Mutating a nanobody against a DUF4325 domain

A lone phenylalanine, set on a strand among largely helical neighbours, is the only aromatic residue at this site on the DUF4325 domain-containing protein from Chloroflexota. The binder is a nanobody, and both chains are numbered sequentially rather than by an antibody scheme. Every structure and binding verdict here is computed, and none has been checked by experiment.

Target sequence: MNRIQLAEQIGKYCVTVQDGQRVYAQIYPLLKAAQPVQLDFAGVQVVASPFLNVAVGRLLRDFDSETLNKLLKFENLAVGFKPILRRVIENAKRYYADPKYREAVEAVITKREEDFDAD

Starting nanobody: QVQLQESGGGLVQPGGSLRLSCAASGSISSFEDIGWYRQDPGKGRELVALITSDGSIDYAGSVKGRFTISRDNAKNTVYLEMSSLKPEDTAVYYCNANRLRTGVFDSDFWGQGTQVTVSS

Predicted starting complex, target first:
Amino acid sequence: MNRIQLAEQIGKYCVTVQDGQRVYAQIYPLLKAAQPVQLDFAGVQVVASPFLNVAVGRLLRDFDSETLNKLLKFENLAVGFKPILRRVIENAKRYYADPKYREAVEAVITKREEDFDAD
Amino acid sequence: QVQLQESGGGLVQPGGSLRLSCAASGSISSFEDIGWYRQDPGKGRELVALITSDGSIDYAGSVKGRFTISRDNAKNTVYLEMSSLKPEDTAVYYCNANRLRTGVFDSDFWGQGTQVTVSS
């Protein structure tokens, strides 16, 4: 069982895209290999949608809900954070259900990365 | 198929009261979390009140002491009693539910929404 202790790895505040990417990069290969993962929120004081969109929502690009429900578990998630997580998941499902919309957003992201690197 | 239908919205003066109802087509005892959300124009939906299957309740700070969520399992209905209403409470109010044994990544059920307008 692969336990990710968010407060130890990220700290009290799970709020940024950068921290979301770090968690995503850790758990994506494990999930791809069908290994169970636990995200442990003990000690986390704030959770925000930029973090969850990247760490969790983005997983719905490559994994269906059934697979994620089986492999990815949420531990010690405070009741007040549940609505934020459910909104992130709802938005991600809507985003990835429309391939045309997803392709357009991905093209914009690629253009931003090219512009940034040209700097 | 689960269907949720809200009622009880309307126009009310500041300081007034309204009772919202969310009727479910199935047994509400089969739901893990049932709640009320509201949405201002141009904004996302925000939690107003949540009641879990074990009876835990959570309120948004802006409504604590003014709103009360409750459930009546015999009528398959969840209520939001709203008192001391303020213009800031003006929004479309939505009922939301997710089933027991539903995984975190399964979709929730949403009602159609009912408009609450607080204006003099």

In the starting model, the nanobody's CDR3 loop supplies most of the contacts. All mutations are in the nanobody, and each candidate is built on, and compared with, the best design so far.

1. What does S107Y in CDR3 do? Prediction: It greatly diminishes binding. The original serine hydrogen-bonds to the target's K93, whereas the tyrosine candidate has no reliable placement on the target. The ring may be too bulky to keep a polar group beside that lysine. The starting design stays.

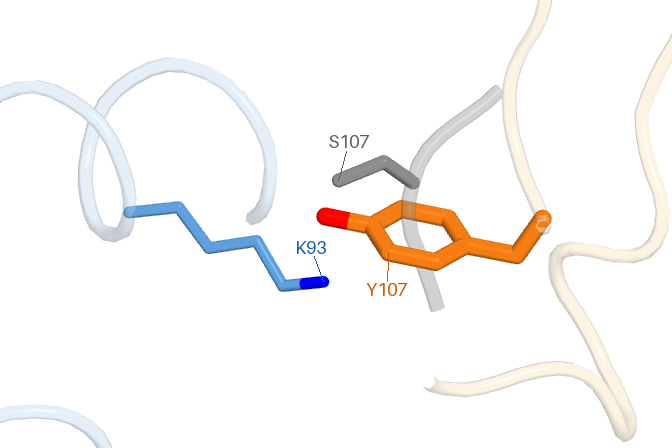
S107Y beside target K93, with the candidate laid onto the earlier pose; close-ups show the old side chain in gray, the new one in orange and target residues in blue. The close-ups each come from a single predicted structure, whose polar contacts are dashed; some don't hold up in repeat predictions, and the text doesn't count them.

2. How do D106M and D108E, both in CDR3, fare together? Prediction: Binding falls steeply. Nanobody D106 hydrogen-bonds to target N69, and D108 forms a salt bridge with target R86. Methionine removes one carboxylate and glutamate moves the other outward. Either could explain why the model no longer settles on a pose, and both are dropped.

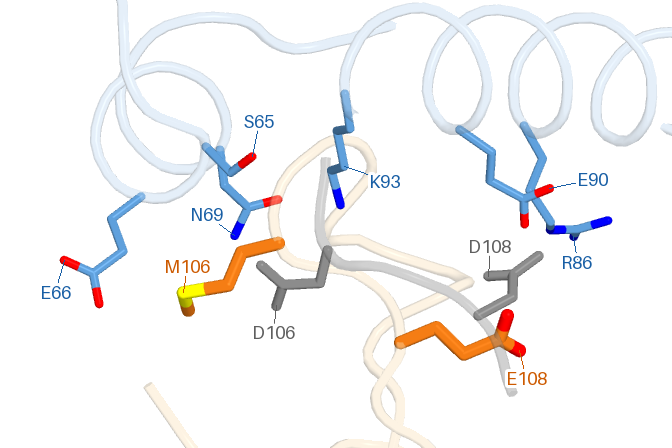
D106M and D108E with target residues including N69 and R86.

3. What follows from T52S in CDR2 with S107E in CDR3? Prediction: The pair boosts binding greatly. The old threonine makes no consistent contact, but the serine hydrogen-bonds to target K82. At 107, a hydrogen bond to target K93 becomes a salt bridge, as suits an acid facing a lysine. Nanobody D58 also comes to rest on target V79, and the backbone of V104 and D106 gains hydrogen bonds to target R86. The credit cannot be divided, and both mutations enter the best design so far.

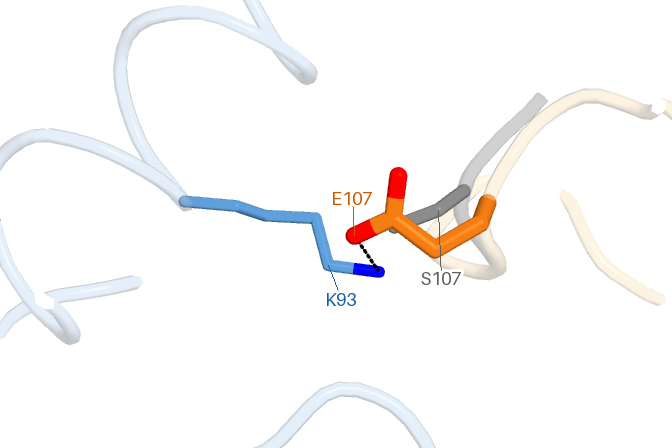
S107E and target K93.

4. What about the CDR3 pair T102K and D108T? Prediction: A large loss of binding is expected. Nanobody T102 only grazes target N69, while D108 pairs with target R86, and the candidate's placement is uncertain. Losing that charge pair is a plausible cause, though the added lysine may contribute. Neither mutation is kept.

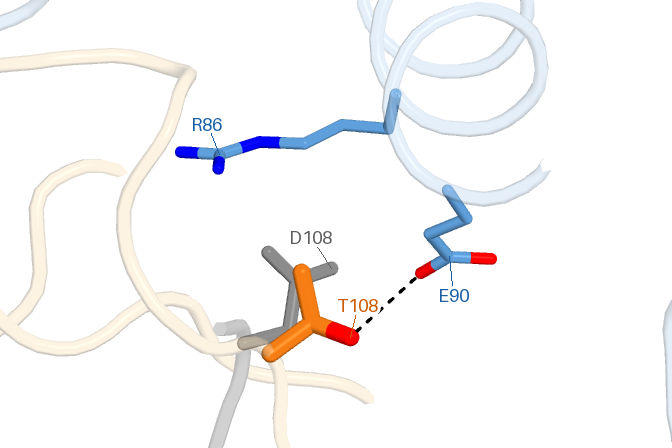
D108T near target R86 and E90.

5. How does G103R in CDR3 change things? Prediction: It boosts binding. Glycine, with no side chain, hardly meets target N69. Arginine lies along N69 and reaches the target's E66 to form a salt bridge, so its length and positive charge both appear useful. G103R joins T52S and S107E in the best design so far.

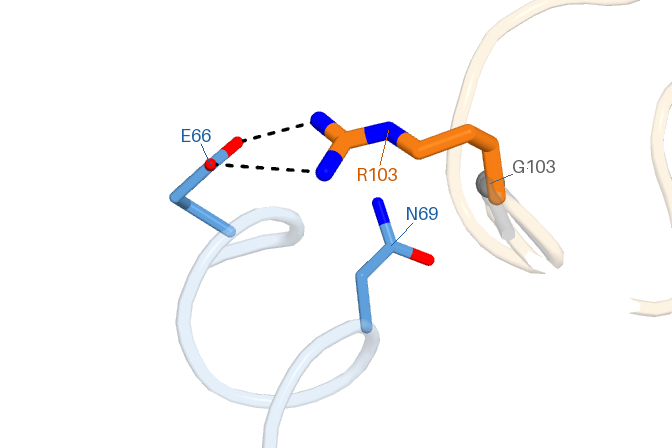
G103R with target E66 and N69.

6. What happens when D33K reverses a charge in CDR1? Prediction: Binding is sharply diminished. The aspartate rests against target K82 and forms a salt bridge with it. Lysine would put one positive charge next to another, which probably explains the lack of a dependable pose. D33 stays.

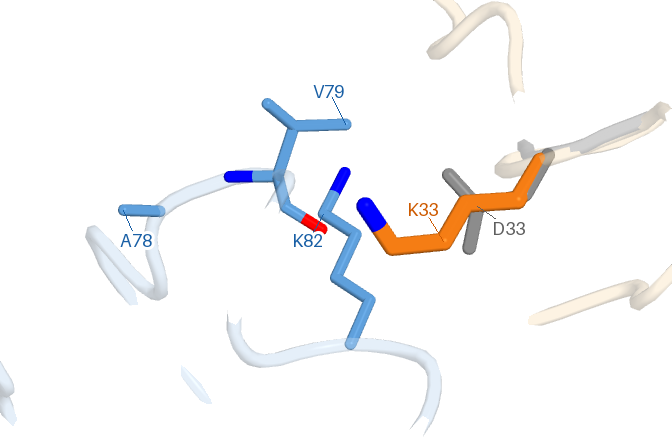
D33K near target A78, V79 and K82, with the candidate laid onto the earlier pose.

7. What is the effect of L100G with F105A in CDR3? Prediction: Together they diminish binding severely. Nanobody L100 lies against target K82, L85 and R86. F105 sits among target V56, L60, S65, L68, N69, L72, F74 and I89, a mostly hydrophobic pocket, while its backbone hydrogen-bonds to S65, N69 and K93. Shrinking both side chains presumably leaves too little to bury, and no convincing complex emerges. Both are discarded.

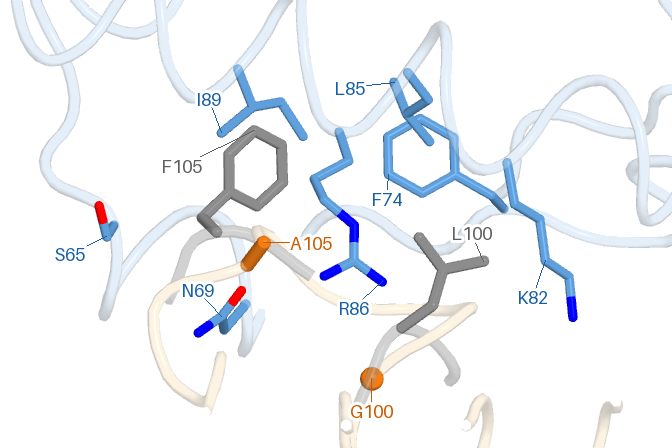
F105A and L100G with target residues including F74, K82, L85 and I89.

8. How does L50E in CDR2 turn out? Prediction: Expected binding drops a long way. Leucine covers the target's nonpolar V79 and P83, whereas glutamate forms a salt bridge with target K82. Nanobody E32 and S52 lose their bonds to that lysine, and framework L47 leaves P83. New contacts, from nanobody Y37 and D108 to target R86 and from V104 to target L85, apparently fail to compensate. An added salt bridge can cost more than it brings, and L50 is retained.

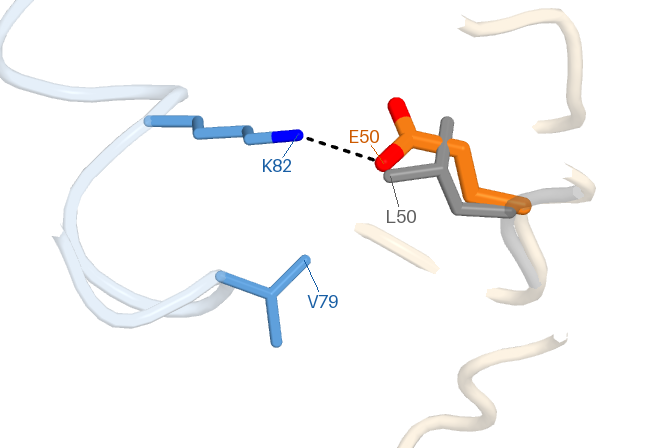
L50E with target V79 and K82, the old binder laid onto the new pose.

9. What comes of D58Y in CDR2? Prediction: The mutation diminishes binding. Both the aspartate and the tyrosine lie against target V79 and G80, so the larger side chain finds no new partner. The contacts do not explain the decline, and D58 remains.

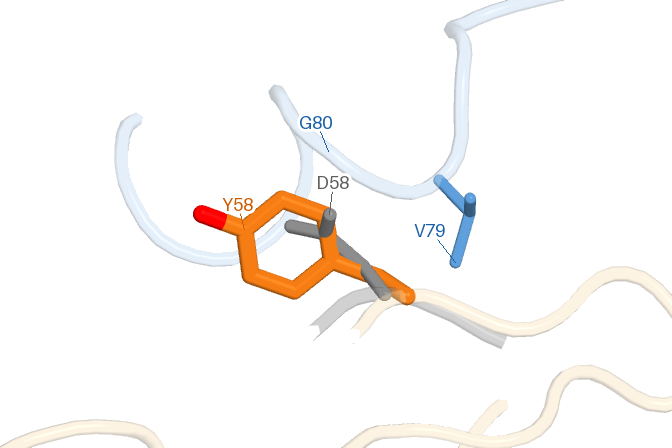
D58Y beside target V79 and G80.

10. What does D106Q do in CDR3? Prediction: It weakens binding drastically. The aspartate hydrogen-bonds to target N69, and its backbone to target R86. Glutamine can also form hydrogen bonds, yet the candidate cannot be placed with confidence. This suggests that the short reach or the negative charge of aspartate matters, so D106 is kept.

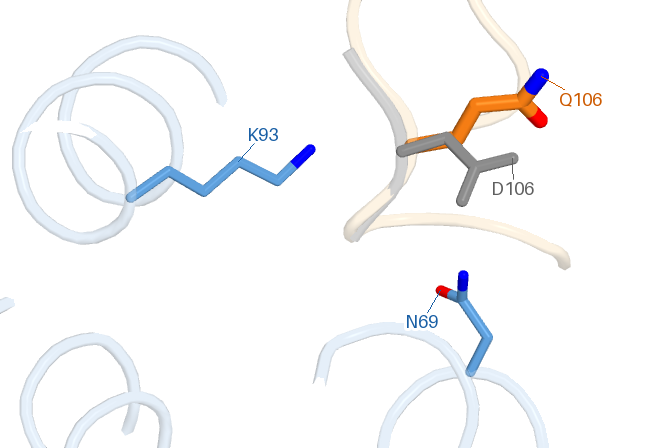
D106Q near target N69 and K93.

11. How do the CDR3 neighbours F105L and D106S perform? Prediction: Binding is much diminished. Leucine offers the target's pocket a smaller, nonaromatic group, and serine removes the carboxylate that bonds to target N69. The pose becomes doubtful. Since a mutation at 106 alone can have that effect, leucine cannot be judged separately. Neither is carried forward.

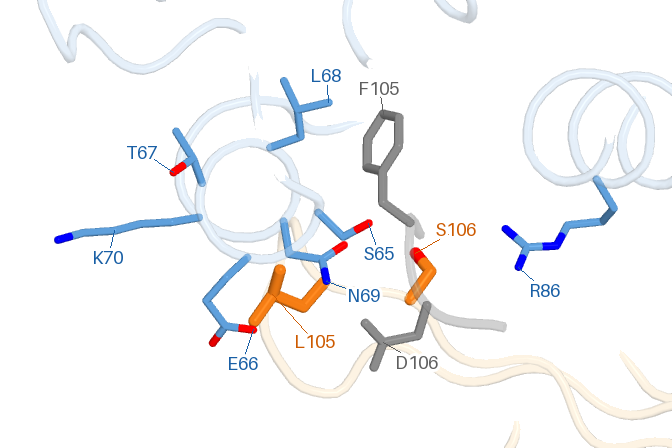
F105L and D106S with target residues including L68, N69 and R86, the candidate laid onto the earlier pose.

12. What results from D108W in CDR3? Prediction: A steep fall in binding. Tryptophan cannot reproduce the aspartate's salt bridge with target R86, and the model finds no trustworthy arrangement. Taken with the glutamate and threonine candidates, each of which carries another mutation, this points to a preference for a short acid. D108 stays.

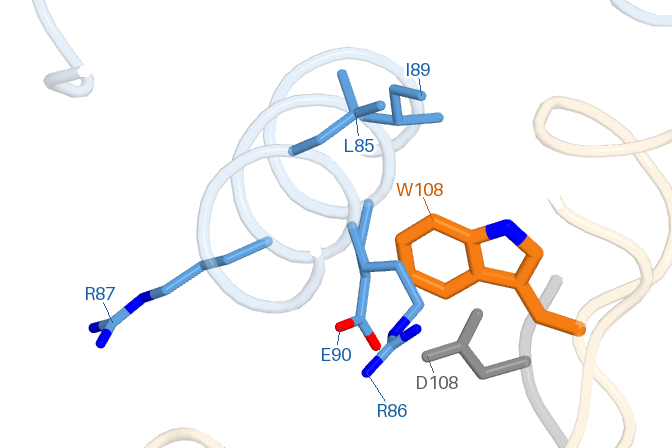
D108W with target residues including R86, R87 and E90.

13. Where does S56G in CDR2 lead? Prediction: To diminished binding. Serine sits against target V79, which glycine scarcely reaches. Even this small side chain seems to give useful cover to the valine, though glycine may also loosen the loop. S56 is retained.

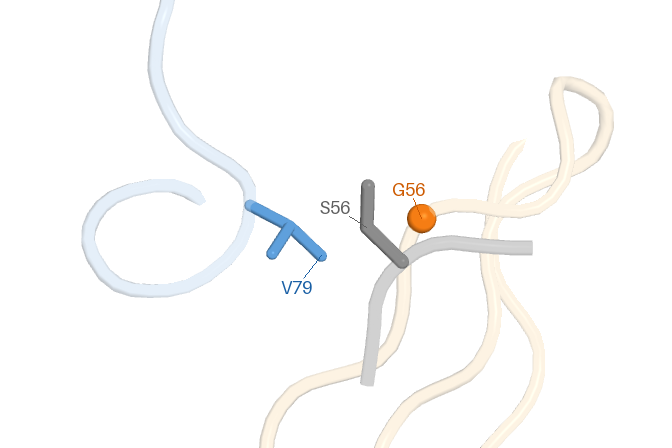
S56G and target V79.

14. What do V104P and E107G do to CDR3? Prediction: They diminish binding. Proline keeps valine's contact with target F74, but the backbone hydrogen bonds to target N69 and R86 disappear, in keeping with proline's lack of an amide hydrogen. Glycine gives up the salt bridge to target K93. Nanobody L47 and L50 also leave the target's V79 and P83 patch, and D108 approaches the like-charged target E90, while nanobody Y37 and N96 gain hydrogen bonds to R86. Either mutation could drive the decline, and both are set aside.

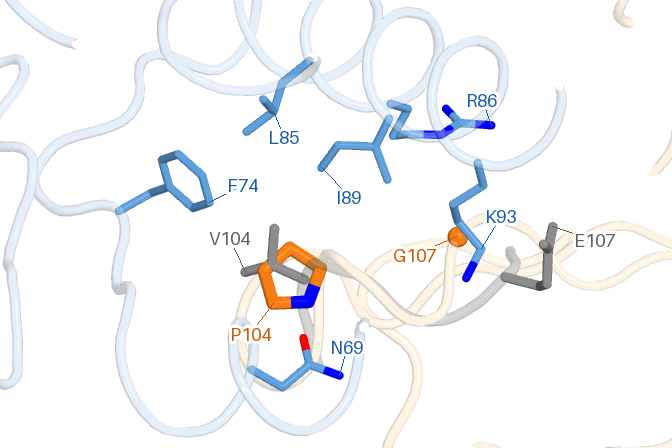
V104P and E107G with target residues including N69, F74, R86 and K93.

15. What is the outcome of F105I alone in CDR3? Prediction: Binding suffers greatly. Phenylalanine fills the pocket lined by target L60, L68, F74 and I89, but the isoleucine candidate has no well-defined pose. Hydrophobicity alone seems insufficient, and the reach and flat shape of the ring probably matter. F105 stays.

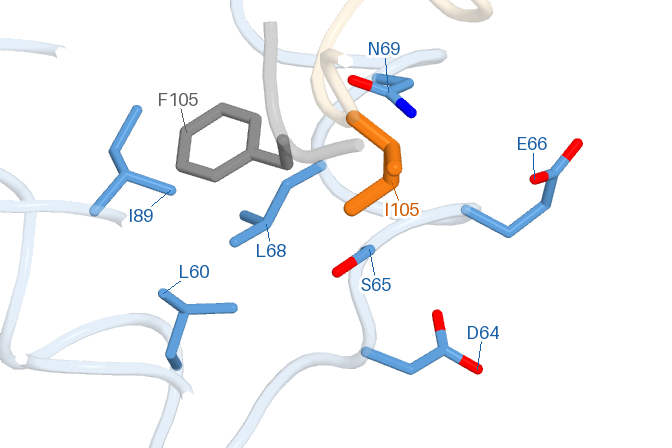
F105I with target residues including L60, L68 and I89, the candidate laid onto the earlier pose.

16. What of D58T in CDR2 combined with E107I in CDR3? Prediction: The combination strongly diminishes binding. Nanobody D58 lies on target V79 and G80, while E107 runs along target K93 and pairs with its charge. With both acids gone, the docking is unreliable. Isoleucine's inability to form that salt bridge is a likely factor, but threonine may share the blame. Neither is adopted.

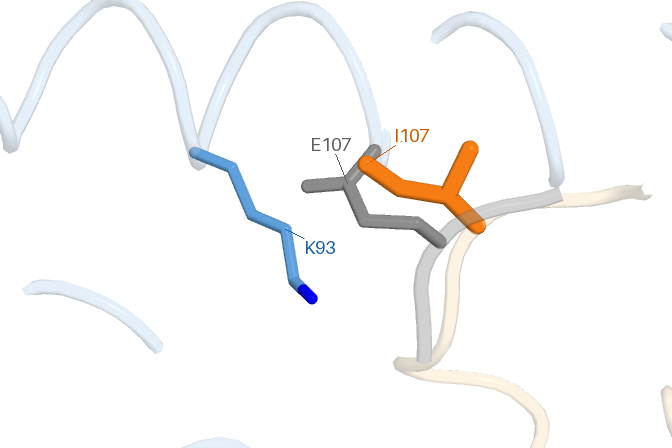
E107I and target K93.

17. How does F105S in CDR3 fare? Prediction: Binding is heavily reduced. A small polar serine would leave the target's hydrophobic pocket largely empty, and the model yields no credible pose. The backbone could in principle still bond to target S65, N69 and K93, so the ring appears necessary to seat the loop. Phenylalanine is kept.

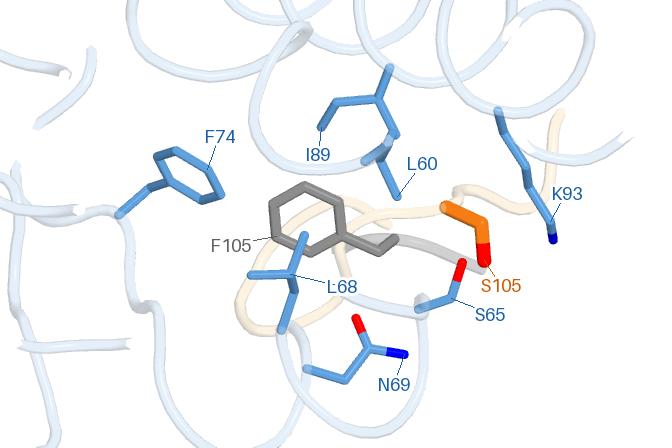
F105S with target residues including L60, L68, F74 and I89.

18. What happens with T102I and V104I in CDR3? Prediction: They diminish binding by a wide margin. At 102, isoleucine only brushes target N69 and K73, just as threonine does. At 104, it preserves the backbone bonds to target N69 and R86 and the contact with F74, and also reaches target L85 and I89. These contacts do not account for the loss, and touching more of the target is no guarantee of improvement. Both mutations are dropped.

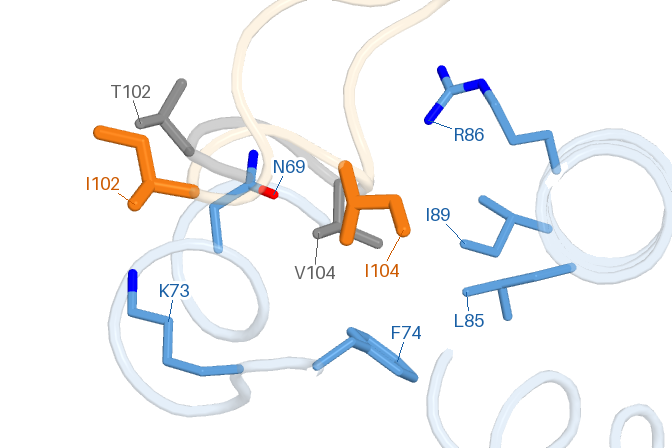
V104I and T102I with target residues including K73, F74, L85 and I89.

The best design overall is candidate 5, carrying T52S, G103R and S107E. Its interface is modelled with confidence, and it is predicted to bind far better than the starting nanobody.

Final nanobody: QVQLQESGGGLVQPGGSLRLSCAASGSISSFEDIGWYRQDPGKGRELVALISSDGSIDYAGSVKGRFTISRDNAKNTVYLEMSSLKPEDTAVYYCNANRLRTRVFDEDFWGQGTQVTVSS

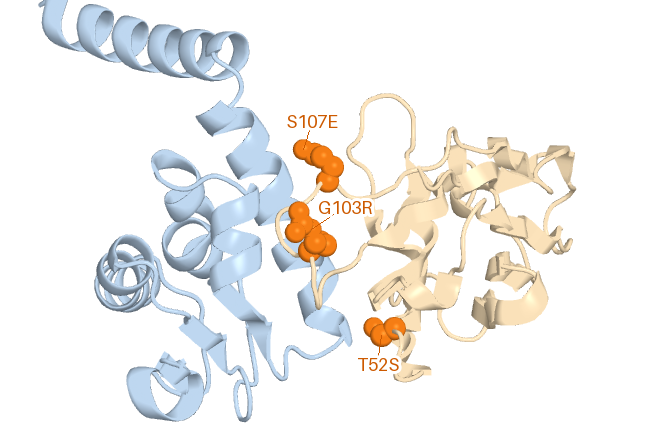
The whole final complex, with the target in pale blue, the binder in pale orange and side chains that differ from the start as orange spheres.

The predictions favor phenylalanine at nanobody position 105, filling the target's pocket around L60, L68, F74 and I89. Beside it, they favor valine at 104, with its backbone free to hydrogen-bond, and a short aspartate at 106 facing target N69.

Around that core, the predictions favor complementary charges: nanobody E32 and D33 for target K82, D108 for R86, E107 for K93, and R103 for the acidic E66. Serine at 52 adds a hydrogen bond to K82, although its benefit is seen only together with E107. The target's V79, G80 and P83 patch suits nanobody leucines at 47 and 50 and the compact S56 and D58, while L100 covers target L85 and its neighbours.

The changes to avoid, on these predictions, are a smaller or nonaromatic residue at 105, a positive charge at 33, an acid at 50, glycine at 56, replacement of the aspartates at 106 and 108, and bulky uncharged side chains at 58 or 107.